User: The target is a bacterial EndoU nuclease domain-containing protein from Actinoplanes.

Target sequence: MRAALRFLRKTRKRARPDRMNPHFTTHTIGGGHVRPGQPKGSGYHYRPGGDDFPDRRIVPGSKVTHPNGVYEAEPEFFDSTLNPPAGAWKPKAGNGGVSTFFPDDWTPAQVDNAVSGAFKDSTRVSGNKWIGTYNGVTIEGFYNQSGGFTHGWPVP

Starting minibinder: MSELERKLEELREYLSEEDVEKFRAMLEEAEREGVFFYLGGLMPAGGPGDYELTVYYFTEERVRRFEFSVRLPSDERMEEARERLVELIESILE

Predicted starting complex, target first:
């Protein structure tokens, strides 16, 4: 049972020169990991083409779209260790159960560039958190241990 | 036989011949165009022992999604078999 959860969150690190940051899928899409026994999931900030992933979804009717295309929604995360073998969906931890999402019609490169671009001229807003702007979208994120960033999410 | 071919042959324990060839085609496509793989999950597919494996690869411009039918034991051996499959897939995609 435990292997399914590791599998669902792990991304293959396959770098190509002059391409997107290899942490894109683990930070922008996944956020933090869902662990067995945890009551809630975390992350989920990009739904390419407007489609959910098999192990992540948004609650129908929860989507609220802002003029710049950024939207809020209530994500749920599938946990195969709950009620085995059927599994169960659990809500997002934090932020009142709400995630912010980059516009669905942005390409993966546009999302990756937006986070890294916003970080480049960012300012610190609290201990481990930064805020910046890219093409009219406000983006927040966390620093990594080396003074760079781990991930970011849009702010409406 | 290359290490990749040995691993693809091992996949036949879990996937149909047709789906192993689909997996191979996915790898060839991703080698030319892809940046990252993302394993979208191994989700129950209705019946005991039946699962759907979803694999993505990302390019700068789009996300490609591939789905494979997986058959695992429906008894106490299921957890070990699932773990072996996950390790095999991870090793192929790295």

Advisor: All structures and binding effects discussed here are computed predictions, not measurements.

User: The binder's loop residue Glu60 forms a salt bridge with target Arg19 and a backbone hydrogen bond with Ala109, and rests against both. Does p.Glu60Pro confer improved recognition of the target?

Advisor: Yes, predicted recognition improves, and this variant becomes the baseline. The binder repositions: Pro60 gives up Arg19 but keeps the Ala109 bond, adds a backbone hydrogen bond to target Thr107 and lies against Met20. Proline restricts the backbone, so it may hold the loop in a shape suited to these bonds.

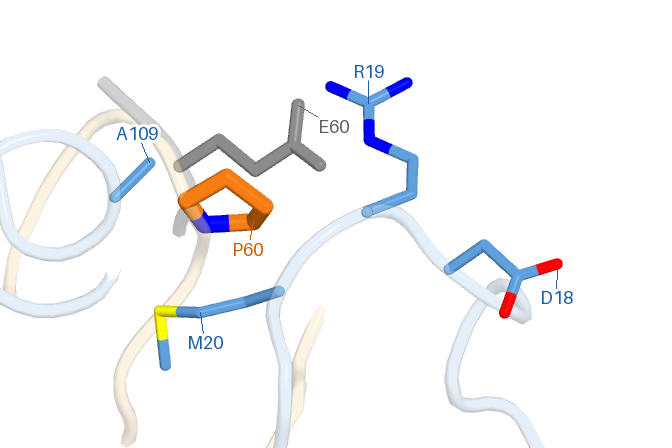
The p.Glu60Pro site, with the old side chain in gray, the new one in orange, and target Asp18, Arg19, Met20 and Ala109 in blue. In every panel, a dashed line is a polar contact in that particular model; the discussion ignores those that don't recur across predictions.

User: Glu33, in the binder's second helix, has no lasting contact with the target. Could p.Glu33Asp weaken the interaction?

Advisor: Unlikely; it is predicted to stay similar, so the baseline stands. Asp33 makes no lasting contact either, and it keeps the same charge. The binder shifts and its Tyr38 loses a hydrogen bond to target Arg56, apparently at little cost.

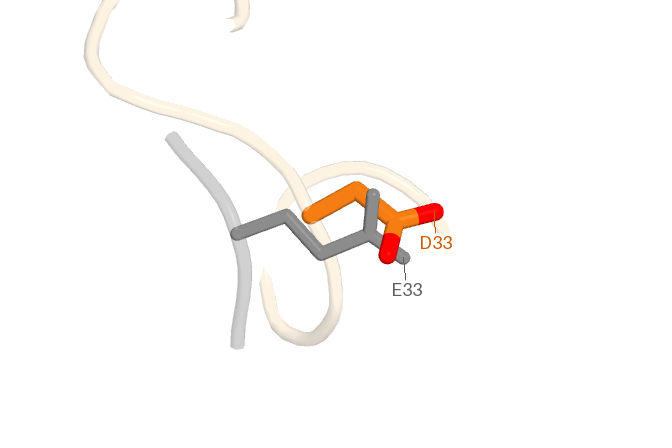
The p.Glu33Asp site, with no target residue near enough to be drawn.

User: Glu79, in the binder's third helix, also lacks a stable contact. Is binding gained or reduced with p.Glu79Lys?

Advisor: Neither; predicted binding is essentially unchanged, and the baseline stays. The binder moves, but Lys79 finds no partner. Charge alone seems to matter little here.

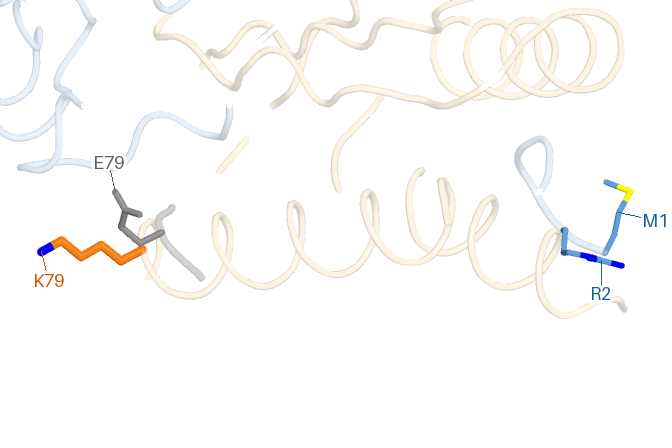
The p.Glu79Lys site, with target Met1 and Arg2.

User: Thr54, on the binder's second strand, sits against target Pro54. Does p.Thr54Met make this binder stickier?

Advisor: No, it is modelled as less sticky, so Thr54 stays. Met54 still meets target Pro54, but the binder shifts and the longer chain gains nothing new. Compact, beta-branched threonine favors strands and may simply fit this spot better.

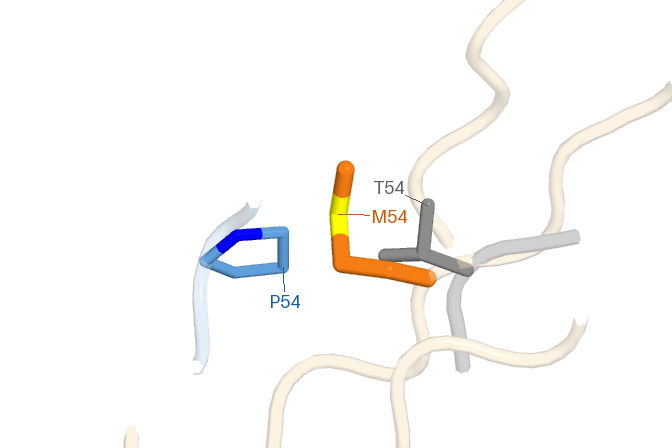
The p.Thr54Met site, with target Pro54.

User: Leu42, on the binder's first strand, has no persistent target contact in the baseline. Does the p.Leu42Met variant lose affinity?

Advisor: No, predicted affinity is preserved, and the baseline is unchanged. Although the binder shifts, Met42 doesn't engage the target either. Exchanging similarly sized hydrophobic side chains probably changes little here.

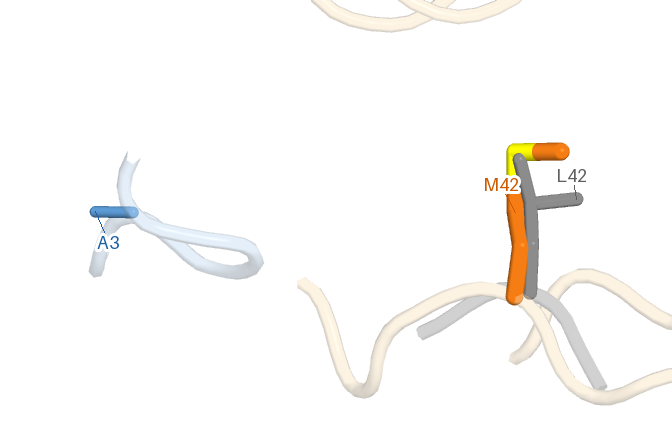
The p.Leu42Met site, with target Ala3.

User: I'm thinking about p.Glu79Leu, at that helix position where glutamate has no stable partner. Worth it?

Advisor: Probably, yes. A gain in binding is predicted, and Leu79 joins Pro60 in the baseline. The binder repositions, Leu79 settles against target Thr81, and binder Glu31 forms a salt bridge with target Arg14. Since lysine made no difference, the benefit likely comes from adding a nonpolar contact rather than merely removing the negative charge.

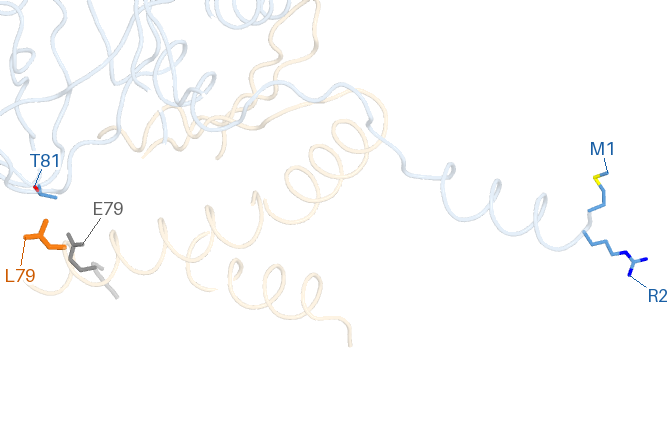
The p.Glu79Leu site, with target Met1, Arg2 and Thr81.

User: One helical turn along, binder Arg82 lies against target Ser80 and hydrogen-bonds to it. Does p.Arg82Tyr confer improved recognition?

Advisor: No, predicted recognition worsens, so Arg82 stays. Tyr82 leans on target Thr81 instead, and the Ser80 bond is gone. As the binder shifts, its Gly41 gains a backbone hydrogen bond to target Asp55, while its Glu31 loses Arg14. A rigid ring probably cannot reproduce the reach and hydrogen bonding of arginine.

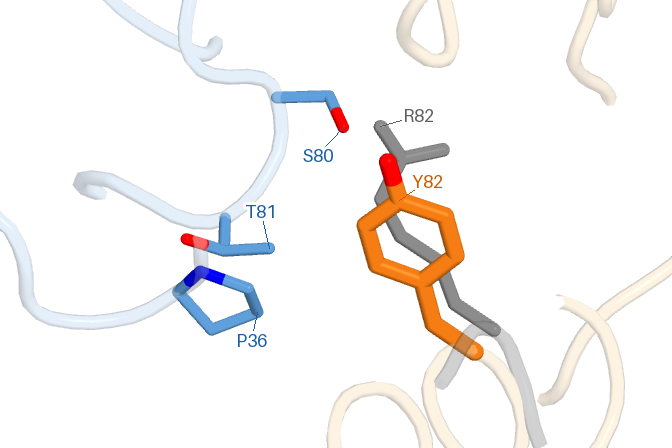
The p.Arg82Tyr site, with target Pro36, Ser80 and Thr81.

User: Binder Leu79 contacts target Thr81, and Arg82 holds Ser80. Could p.Leu79Tyr/p.Arg82Tyr weaken the interaction?

Advisor: Yes, the prediction is that it weakens it, so the baseline stands. Tyr79 only grazes target Met1 and Pro84, and Tyr82 only grazes Ala3 and Ser80. The binder shifts, and its Phe58 leaves target Phe53. Neither ring seems to seat well, but Tyr82 is unfavorable by itself, so the part played by Tyr79 is uncertain.

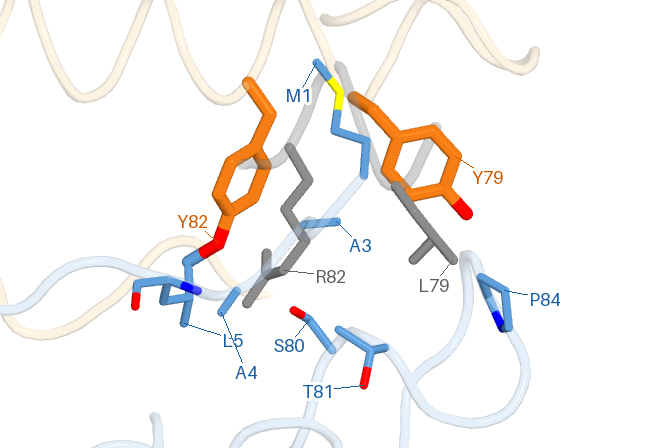
The p.Leu79Tyr/p.Arg82Tyr sites, with target residues including Met1, Ala3, Ser80, Thr81 and Pro84.

User: Met43, on the binder's first strand, nestles against target Pro54, Asp55 and Phe78. Is binding gained or reduced with p.Met43Lys?

Advisor: Reduced, according to the prediction, and Met43 stays. Lys43 keeps only Pro54 and forms no salt bridge with Asp55. Binder Val35 also loses target Met20. A charged tip is probably a poor substitute for methionine beside the nonpolar ring of Phe78.

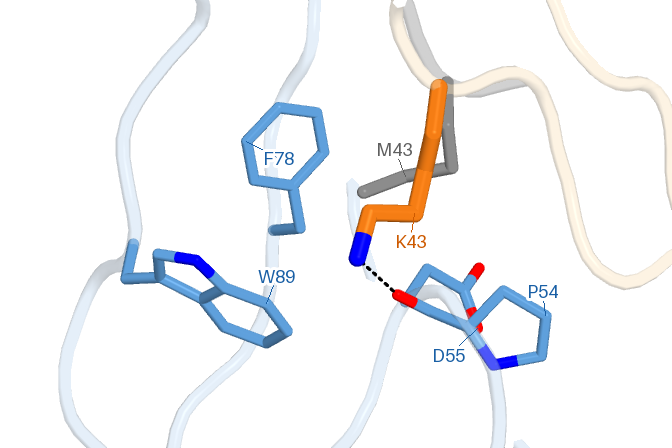
The p.Met43Lys site, with target Pro54, Asp55, Phe78 and Trp89.

User: Val35, on the same binder strand, rests on target Met20. Does p.Val35Ser make the binder stickier?

Advisor: No, it is predicted to be about equally sticky, so the baseline keeps Val35. Ser35 just brushes target Arg16 and Met20, and the bridge from binder Glu31 to target Arg14 disappears. That suggests neither the valine contact nor the bridge contributes much.

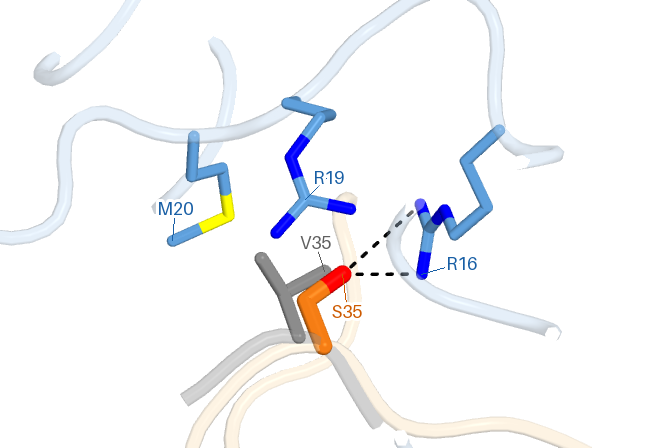
The p.Val35Ser site, with target Arg16, Arg19 and Met20.

User: Back to binder Met43, which touches target Pro54, Asp55 and Phe78. Does the p.Met43Gln variant lose affinity?

Advisor: Yes, a large loss of affinity is predicted, and Met43 stays. Gln43 retains only Phe78, the binder shifts, and its Glu31 loses target Arg14. Glutamine is close to methionine in size but polar. Taken with the lysine variant, this suggests that the site needs a hydrophobic side chain, and length alone is not enough.

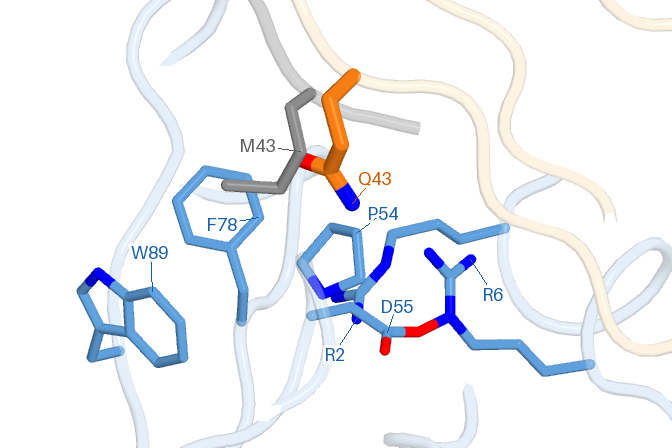
The p.Met43Gln site, with target residues including Pro54, Asp55, Phe78 and Trp89.

User: Binder Gly40, on the first strand, makes a backbone hydrogen bond with target Asp55. Phe58, on the second, sits among target Thr25, Ile29, Phe53 and Pro108. Is p.Gly40Asp/p.Phe58Tyr worth it?

Advisor: Probably not; binding is predicted to fall sharply, so the baseline stands. Asp40 loses the backbone bond, and Tyr58 keeps only Ile29 and Pro108. The binder shifts: its Leu39 gains target Phe53, but its Glu31, Val35 and Phe36 lose Arg14, Met20 and Thr25, respectively. Asp40 may crowd or repel target Asp55, and the tyrosine hydroxyl may suit a largely nonpolar pocket poorly. Either substitution, or both, could be responsible.

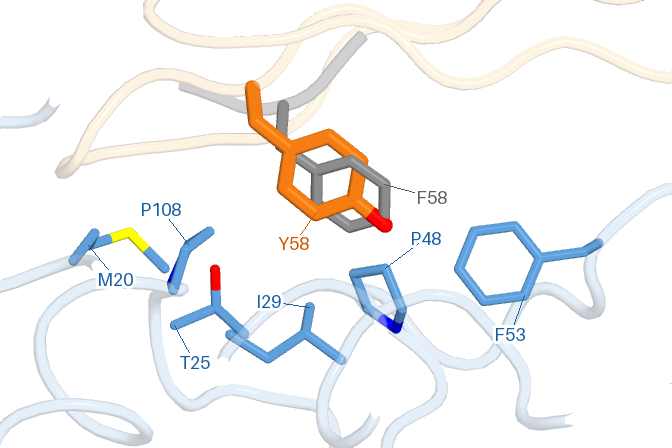
The p.Phe58Tyr site, with target residues including Thr25, Ile29, Phe53 and Pro108.

User: Arg32 and Glu33, in the binder's second helix, only skim target Arg16 in the baseline. Does p.Arg32Lys/p.Glu33Arg confer improved recognition?

Advisor: No, computed recognition worsens, and neither is kept. Lys32 has no lasting contact, while Arg33 still skims Arg16. Binder Glu31 and Val35 lose target Arg14 and Met20. Extra positive charge near the target's arginines may be repulsive, though the effects of the two substitutions can't be separated.

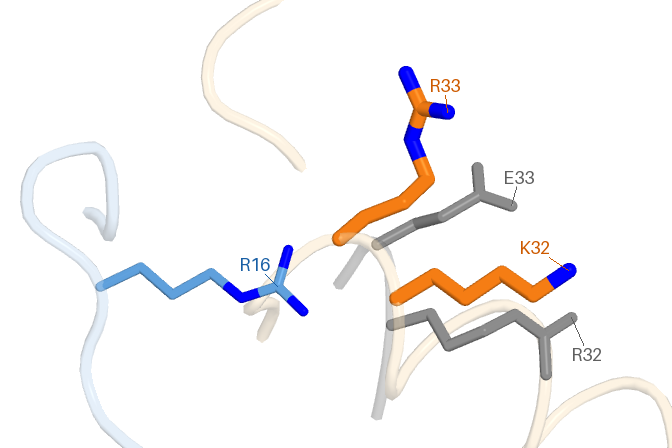
The p.Arg32Lys/p.Glu33Arg sites, with target Arg16.

User: Arg84, in the binder's third helix, has no stable target contact. Could p.Arg84Glu weaken the interaction?

Advisor: Unlikely; it is predicted to strengthen it, and Glu84 enters the baseline. Glu84 doesn't engage the target either, and binder Glu31 loses its bridge to target Arg14, so the contacts don't explain the gain. Longer-range attraction to the target's basic residues is one possibility.

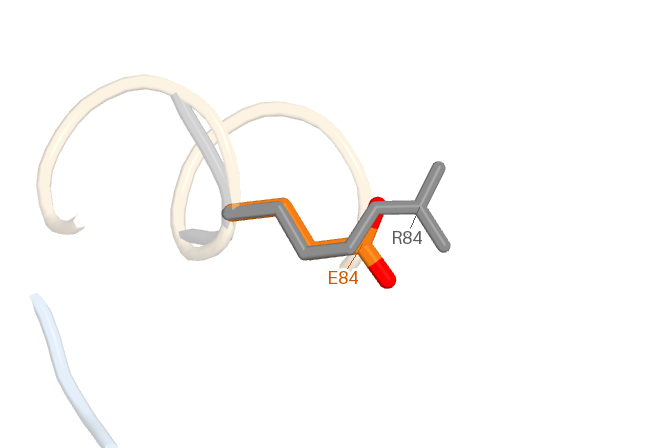
The p.Arg84Glu site, with the old binder laid onto the new pose and no target residue near enough to be drawn.

User: Binder Glu33 now has no persistent contact, and Arg82 still lies against target Ser80 and hydrogen-bonds to it. Is binding gained or reduced with p.Glu33Asp/p.Arg82Tyr?

Advisor: Reduced, in the prediction, so the baseline stands. Asp33 has no partner, and Tyr82 only brushes target His33 and Ser80. The binder shifts, its backbone bond to target Asp55 passes from Gly40 to Gly41, and its Met78 leaves target Pro85. On earlier baselines Asp33 alone is neutral and Tyr82 alone is unfavorable, so replacing Arg82 is the likelier cause.

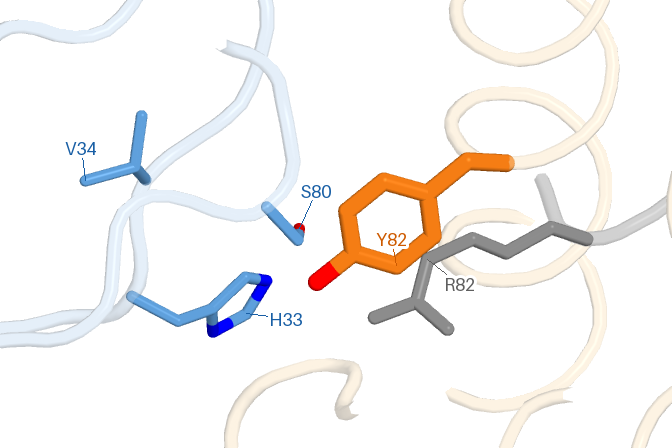
The p.Arg82Tyr site, with target His33, Val34 and Ser80.

User: Tyr51, on the binder's second strand, grazes target Pro85, while Glu90, in the third helix, has no stable contact in the baseline. Does p.Tyr51Phe/p.Glu90Tyr make the binder stickier?

Advisor: Yes, it is predicted to be stickier, and both substitutions join the baseline. Phe51 still grazes Pro85, and Tyr90 lightly touches target Arg35. The binder shifts, and its Met43 now also reaches target Trp89. Fuller hydrophobic packing there may explain the gain, but neither substitution can be credited individually.

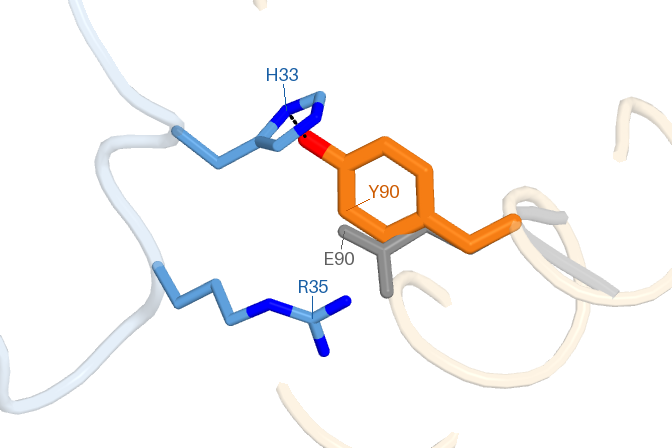
The p.Glu90Tyr site, with the old binder laid onto the new pose and target His33 and Arg35 drawn.

User: Binder Arg32, in the second helix, now has no lasting contact, and loop residue Glu61 just skims target Thr107 and Pro108. Does the p.Arg32Leu/p.Glu61Phe variant lose affinity?

Advisor: No, predicted affinity is preserved, and the baseline stays. Leu32 finds no partner, and Phe61 only skims the same residues. Hydrophobic side chains probably add little where they cannot bury themselves against the target.

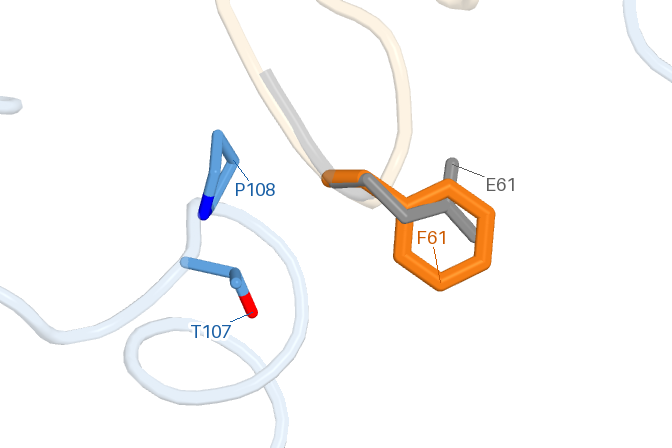
The p.Glu61Phe site, with target Thr107 and Pro108.

User: Which design is best overall?

Advisor: The baseline carrying p.Tyr51Phe/p.Glu60Pro/p.Glu79Leu/p.Arg84Glu/p.Glu90Tyr. It is predicted to bind far better than the starting design, and its modelled interface is a confident one.

Its sequence: MSELERKLEELREYLSEEDVEKFRAMLEEAEREGVFFYLGGLMPAGGPGDFELTVYYFTPERVRRFEFSVRLPSDERMLEAREELVELIYSILE

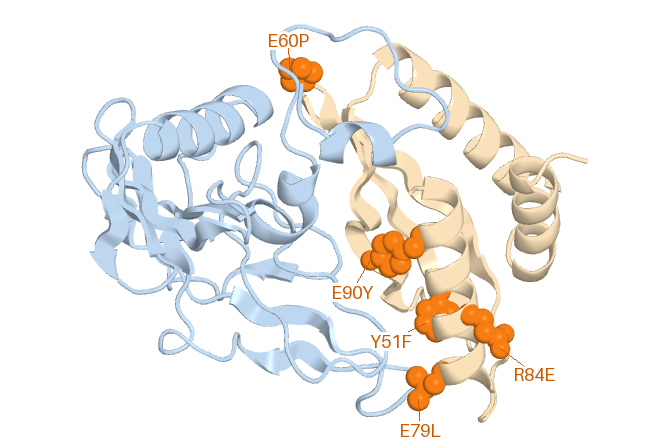
The whole final complex, with the target in pale blue, the binder in pale orange and the side chains that differ from the start as orange spheres.

User: What does this target want from a binder?

Advisor: The predictions favor a largely hydrophobic strand surface. Binder Met43 covers target Pro54, Asp55, Phe78 and Trp89, and Phe58 sits among Thr25, Ile29, Phe53 and Pro108. Binder Phe36, Tyr38 and Tyr56 add aromatic packing, though no variant tests them. Compact threonine suits binder position 54, and Gly40 and Pro60 supply backbone hydrogen bonds to target Asp55 and Ala109.

On the binder's third helix, they favor leucine at 79, which ends up against target Pro84, and arginine at 82 for its hydrogen bond to Ser80. Binder Glu87 also forms a salt bridge with target Arg35. Glu84 and the Phe51/Tyr90 pair are favored for less certain reasons.

The predictions argue against polar or charged side chains at binder position 43, methionine at 54 and tyrosine at 82, and against combining Asp40 with Tyr58 or Lys32 with Arg33.